Mutating an antibody Fv against a Rhodococcus polyketide cyclase/dehydrase

The starting design was an antibody Fv that sat across one face of a Rhodococcus polyketide cyclase/dehydrase, or possibly a single domain of that protein. All structures and binding effects described here were computed, not measured.

Target sequence: MARITGEVLIDAAITEVFDTVADERNEPRYNPRIVRAEMLTHEPVGAGSRFVAEPKGLGARGRMVLEMVEYQRPHRLHNVICSSYAHAHGTLTFAETGGGTRLRWDWAMRLVGPMRVLTPVLVFVGPRWERRNWVDLKNYLEGPSR

Starting design: VH: QVQLQESGAELVRPGASVKLSCKASGYSSDDGYANWVKQRPGQGLEWIGNISAYSGNTNYNQKFKDKATLTVDKSSNTAYIQLSSPTSEDSAVYYCTRRLRGRIYWGQGTTLTVSA VL: DIQLTQSPALMSASPGEKVTMTCSASSSVTRIYWYQQKPRSSPKPWIYLGSKLASGVPARFSGSGSGTSYSLTISSMEAEDAATYYCQQRGFSSSTFGGGTKLELK

Backbone model:
């Protein structure tokens, strides 16, 4: 089980940052490694909401299911993510900081099945990979292109 | 359509407190910070401070910390700047500006004239 | 606290000339914005994040730079480009504007 933590500062309102992240259907807009995301449950987005996301290049076999276990707008999300190759759970926390938002992540992630042998690589590379994803969100929210 | 409508021009005597307003329309008022900017005639732009429409938290330029008080009224979608003990140095155009969903919007500006 | 210095303070250009103005920061910054202001008007967003043009900005404008040095370039001056241009850095506890560059039509 790898623990992956970090934070990023985003020049956007806390409610905007939270709402963008909480609705997984937004992820393809800012993360180039996710090609599709769909809501499996009915509106509104909240506790118990589930989404499926499809990573680039892996097709249906790479699908990840995200379940939103806790939903405390605009400060906290607790998510569980499952796929055929990995399981993750953890929190996203959001706080106002000056004129923007501090987003913090704290994940526990493990590889499953034969992929478990790559756990040391996950521990070494995972934090950089996760930070890159949130920097992509930062760039998306701070830009005028929306 | 998002619009920031500022209050009308003001002429005040030195020392008479003044309060300027900026109303956001076409968008929710809990979506970020309202910023205030001062521009004296023929001069550049000075950032005064900002206030969170969500929490009411403020950040001030130290130059203006004893001059300006920022408040927000969530129910009317309006941000305010109050200037204490105005002098001729406070005669300027005051702009409100907000960043909403990645786009920056400016009000039309409010001219404040502090009589001699 | 971060200081922004714009150079030159005043410049003129004839139609068709390439124009470049600079914004220098006292320490490294990542969020630089440019605004165009004409007399008796509010500033208009012009360039986001050092390089991304605002909606409606002509393609002859571009922004570049990183760290402490940023620039705004007009590839071919037009009469409507005469204005004052301001750079701004947006910090999380404070924000700073440069002193402006006034661009006049020669």

Binder residues carry the prefix H: or L: for the heavy or light chain, and target residues carry none. Numbering runs sequentially along each chain and follows no antibody scheme.

In the starting model, H:Ser52, H:Ser55 and H:Asn57 of CDR-H2 hydrogen-bonded to Glu96 on a target strand, while H:Tyr54 lay against Ile14, Thr15 and Pro74. H:Tyr33 and L:Phe92 met the loop around Gly98, with the phenylalanine also covering Leu9 and Ile10. H:Arg99, L:Arg31 and L:Arg90 gathered around Asp11. Near the target's C-terminus, L:Leu49 touched Glu142, and L:Tyr48 and L:Lys52 rested on Pro144. Each trial changed the best design so far, called the incumbent, and was compared with it.

The first trial was H:Asp31Lys in CDR-H1, where the aspartate hydrogen-bonded to Thr15 in a target helix. With this mutation, the predicted association with the target improved, and the variant became the incumbent. The lysine bonded to Thr15 through its backbone, H:Tyr33 gained packing on Glu96, and H:Asp30 came close to the like-charged Glu16. Since this helix carries both Glu16 and Asp19, exchanging a negative charge for a positive one plausibly suited it, although no new salt bridge appeared.

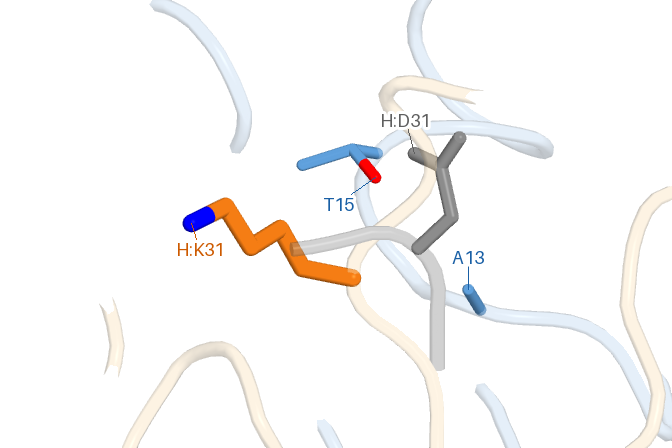
H:Asp31Lys near Ala13 and Thr15, with the old side chain in gray, the new one in orange and target residues in blue. Here and below, any dashes link polar atoms that lie close in one sampled model; some don't hold up in repeat predictions, and the text doesn't count them.

L:Thr30Asn altered a CDR-L1 residue that had no persistent contact with the target. In the calculation, the mutation appeared neutral for binding, and the incumbent stayed. The asparagine made no lasting contact either, as might be expected of a polar exchange outside the interface.

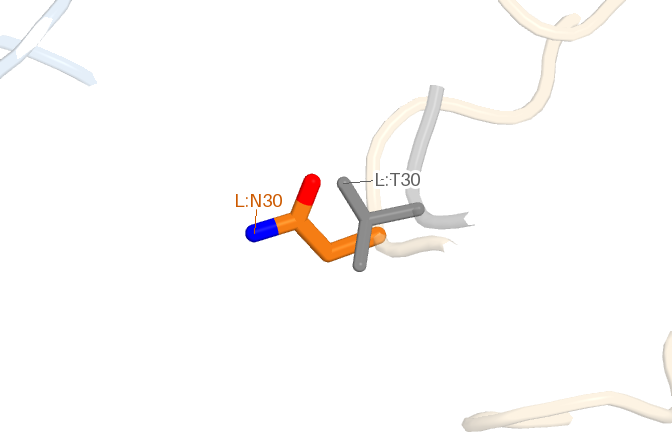
L:Thr30Asn, with no target residue near enough to be drawn.

L:Tyr48Arg replaced the framework tyrosine that rested on Pro144. According to the model, it probably impaired recognition severely, and it was discarded. The variant could not be placed on the target with confidence, so its contacts were unknown. Aromatic rings stack well against proline, and a flexible, charged side chain may have been a poor substitute for that flat surface.

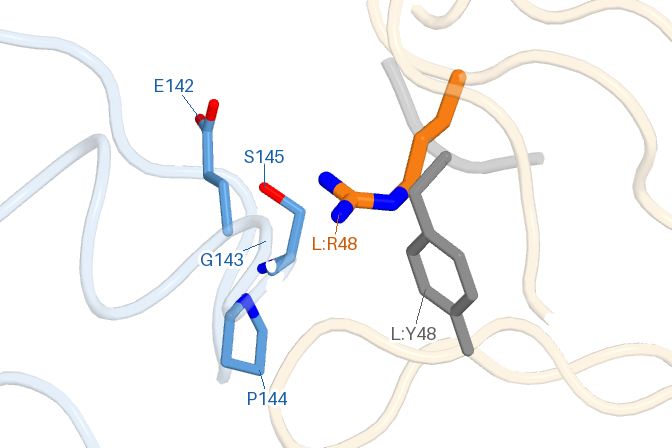
L:Tyr48Arg beside Glu142, Gly143, Pro144 and Ser145.

H:Ser55Arg changed one of the CDR-H2 residues hydrogen-bonded to Glu96. The resulting binder was expected to bind far less tightly and was not kept. No reliable arrangement of the complex emerged. Arginine can pair with glutamate, but the serine already reached this carboxylate, so a much longer side chain probably overshot it and crowded the neighboring donors.

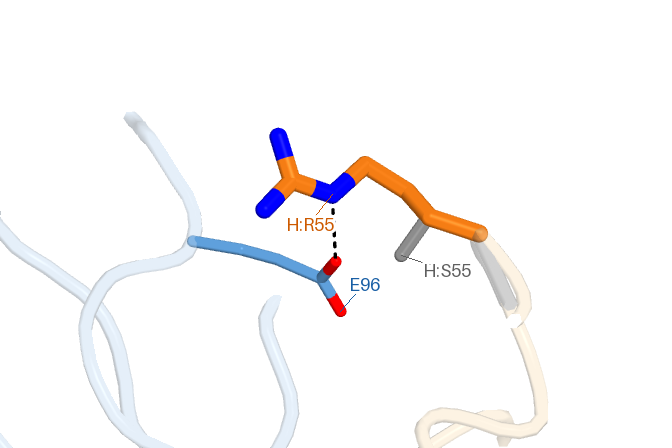
H:Ser55Arg next to Glu96.

L:Tyr33Arg replaced a CDR-L1 tyrosine that only grazed Asp11 and Glu142. The modelled association deteriorated sharply, leaving the incumbent in place. The new arginine formed a salt bridge with Asp11, but H:Arg99 lost its own and gained hydrogen bonds to the backbone of Leu141 and Gly143. The arginines apparently competed for one carboxylate, so the new ion pair came at the expense of an existing one.

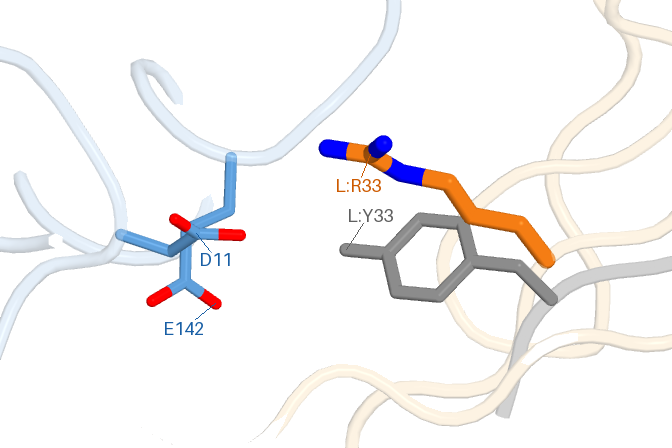
L:Tyr33Arg with Asp11 and Glu142.

L:Leu49Phe enlarged the CDR-L2 residue that lay against Glu142. The mutation was predicted to compromise binding heavily and was dropped. Phenylalanine still packed on Glu142, while Pro144 lost contact with L:Lys52 and gained it with H:Arg103. The rigid ring may have displaced the target's tail, though these modest shifts did not account for so large a penalty.

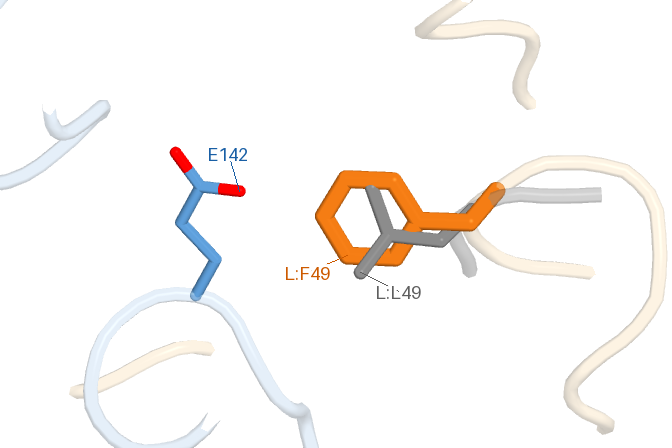
L:Leu49Phe beside Glu142.

L:Tyr48Ile put a branched aliphatic side chain in place of the ring on Pro144. The model indicated that recognition was probably impaired, and the tyrosine was retained. Isoleucine hardly reached the proline, H:Arg99 lost its salt bridge with Asp11, and the backbone of H:Arg101 lost its hydrogen bond to Arg146. Together with the arginine variant, this suggested that neither length nor hydrophobicity could replace the ring, which may also have helped to align CDR-H3 with the target.

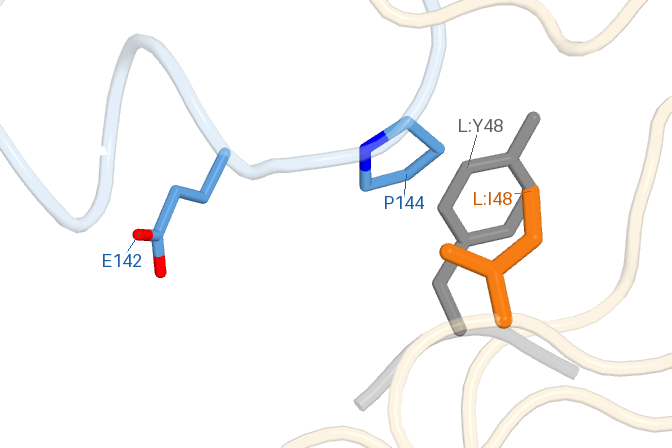
L:Tyr48Ile with Glu142 and Pro144.

L:Arg31Pro removed a CDR-L1 arginine that packed against Asp11 and formed a salt bridge with it. This variant was expected to bind about as tightly as the incumbent, which therefore stood. Proline made no stable contact, L:Tyr33 gained a hydrogen bond to the Glu142 backbone, and H:Arg101 lost its bond to Arg146. The salt bridge seemed dispensable, perhaps because other arginines already served Asp11.

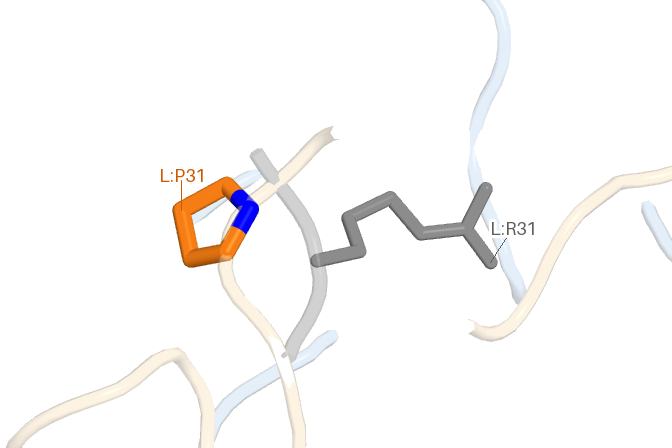
L:Arg31Pro, with the old binder superimposed on the new pose and no target residue close enough to show.

H:Arg103Lys exchanged basic residues at a CDR-H3 position that just brushed Pro144. The computed association held, and the incumbent was unchanged. Lysine touched the proline just as lightly, suggesting that this peripheral site had no particular need for a guanidinium group.

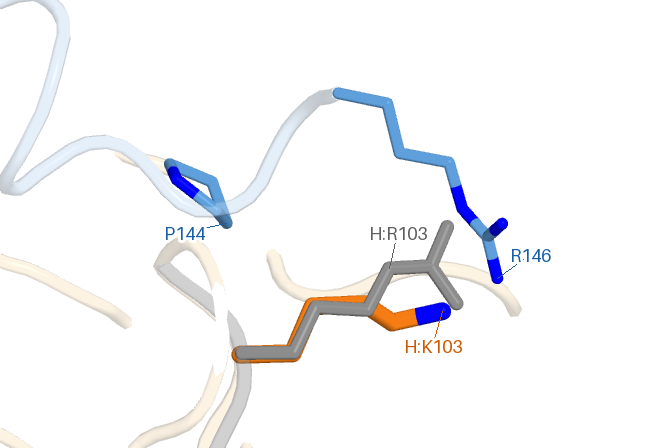
H:Arg103Lys near Pro144 and Arg146.

L:Arg31Lys kept the positive charge of the arginine paired with Asp11 but changed the group carrying it. In the calculation, this appeared to compromise binding, and it was not adopted. Lysine only skimmed Asp11 and Glu142, and H:Tyr33 lost its packing on Glu96. Loss of the salt bridge could not be the whole explanation, because proline had been tolerated. Possibly the lysine left a poorly paired charge near the target's Lys138.

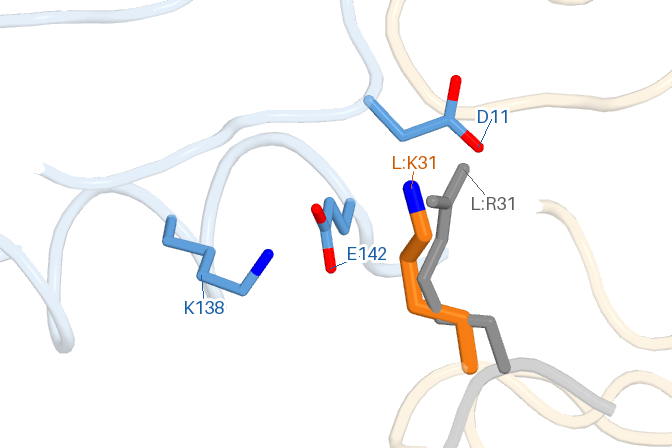
L:Arg31Lys among Asp11, Lys138 and Glu142.

H:Arg99Ala truncated the CDR-H3 arginine that formed a salt bridge with Asp11, packed on Glu142 and hydrogen-bonded to that residue's backbone. According to the model, recognition was probably much impaired, and the variant was set aside. Alanine no longer engaged the target, L:Lys52 left Pro144, and the H:Arg101 backbone found a hydrogen bond to Glu16. The arginine had spanned the Asp11 loop and the end of the C-terminal helix, a role that a methyl group presumably could not fill.

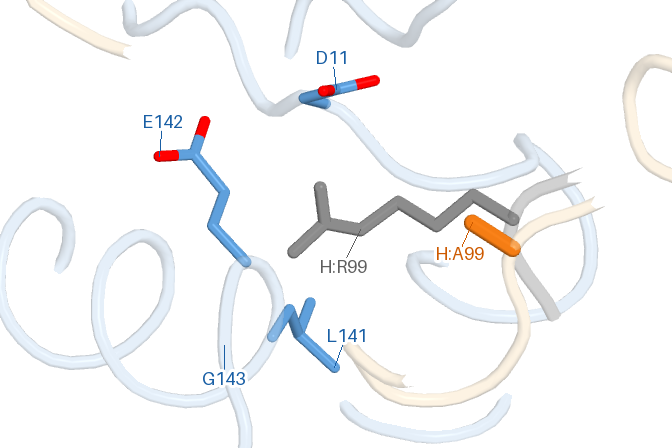
H:Arg99Ala with Asp11, Leu141, Glu142 and Gly143.

L:Arg31Ala shortened the CDR-L1 arginine that lay against Asp11 and paired with its charge. The binder was expected to bind about as tightly as before, so the incumbent remained. Alanine made no lasting contact, and nothing else shifted. As with proline, a small uncharged residue sufficed, perhaps because the arginine's attraction to Asp11 had been offset by repulsion from Lys138.

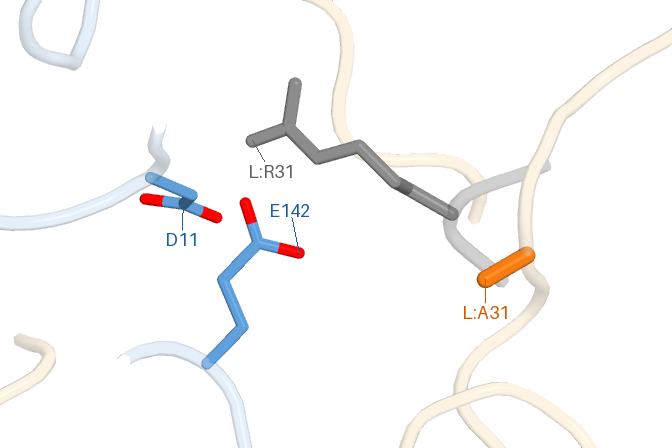
L:Arg31Ala near Asp11 and Glu142.

L:Ser94Thr added a methyl group to a CDR-L3 residue with no regular target contact. The predicted association improved, and this variant became the incumbent. Threonine also stayed clear of the target, while hydrogen bonds from H:Tyr33 to the Gly98 backbone and between the backbones of L:Phe92 and Gly99 disappeared. The contacts did not explain the gain, although a β-branched residue might have steadied the loop bearing L:Phe92.

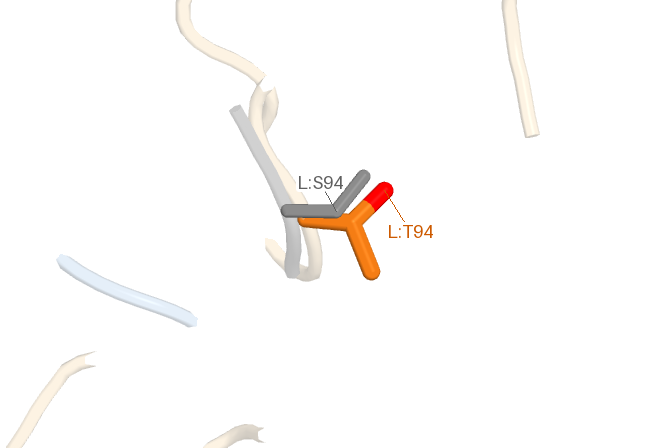
L:Ser94Thr, with no target residue within drawing range.

L:Val29Thr, made on the design containing H:Asp31Lys + L:Ser94Thr, replaced a CDR-L1 valine that had no sustained contact with the target. In the calculation, it appeared to boost binding, and it was carried forward. Threonine made no such contact either, and L:Leu49 ceased to pack on Glu142. Again the contacts offered no explanation. The two side chains have similar shapes, so the hydroxyl may have acted indirectly through the conformation of the loop.

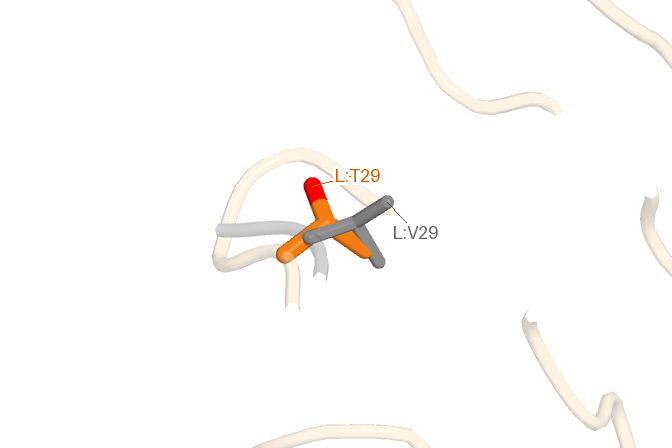
L:Val29Thr, with no target residue close enough to appear.

L:Arg90Glu reversed the charge of a CDR-L3 residue that formed a salt bridge with Asp11. The model indicated that recognition was probably severely impaired, and the incumbent was kept. The variant had no dependable placement on the target. The likely reason was that a carboxylate facing Asp11 turned attraction into repulsion.

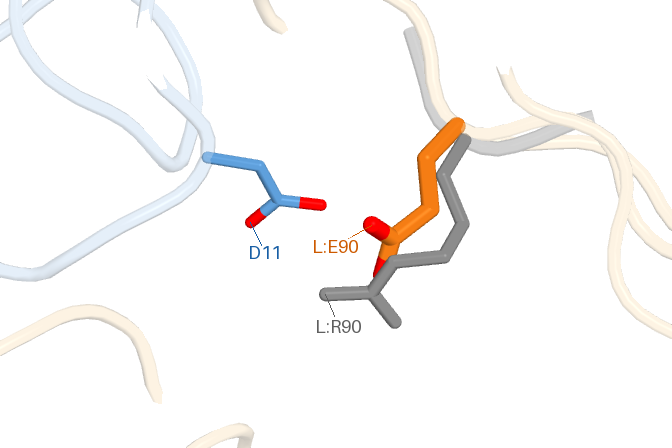
L:Arg90Glu near Asp11, with the variant superimposed on the earlier design's pose.

The best design overall was thus H:Asp31Lys + L:Val29Thr + L:Ser94Thr. It was predicted to bind far better than the starting design, and its interface was modelled with confidence.

Final design: VH: QVQLQESGAELVRPGASVKLSCKASGYSSDKGYANWVKQRPGQGLEWIGNISAYSGNTNYNQKFKDKATLTVDKSSNTAYIQLSSPTSEDSAVYYCTRRLRGRIYWGQGTTLTVSA VL: DIQLTQSPALMSASPGEKVTMTCSASSSTTRIYWYQQKPRSSPKPWIYLGSKLASGVPARFSGSGSGTSYSLTISSMEAEDAATYYCQQRGFSTSTFGGGTKLELK

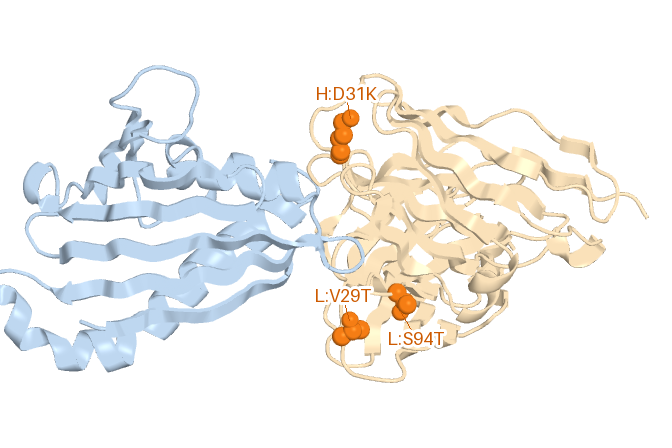
The final complex, with the target in pale blue, the binder in pale orange and side chains that differ from the start as orange spheres.

Taken together, the predictions favored arginine at H:99 to link Asp11 with Glu142, arginine at L:90 facing Asp11, and tyrosine at L:48 on Pro144. Around Glu96 they favored keeping the short hydrogen-bond donors H:Ser52, H:Ser55 and H:Asn57, although only H:55 was tested. The aromatic residues H:Tyr33, H:Tyr54 and L:Phe92 supplied packing in both the starting and final models but were never varied. Lysine was preferred to aspartate at H:31, beside the acidic helix, and threonine was preferred at L:29 and L:94 for reasons that remained unclear. L:30 and H:103 tolerated conservative changes, and L:31 accepted arginine, alanine or proline but did worse with lysine.

The predictions argued against a long side chain at H:55, a bulky ring at L:49, loss of the ring at L:48, truncation at H:99, an acid at L:90 and a competing arginine at L:33. This acidic surface appeared to reward positive charge only where the side chain had room and did not displace an existing partner.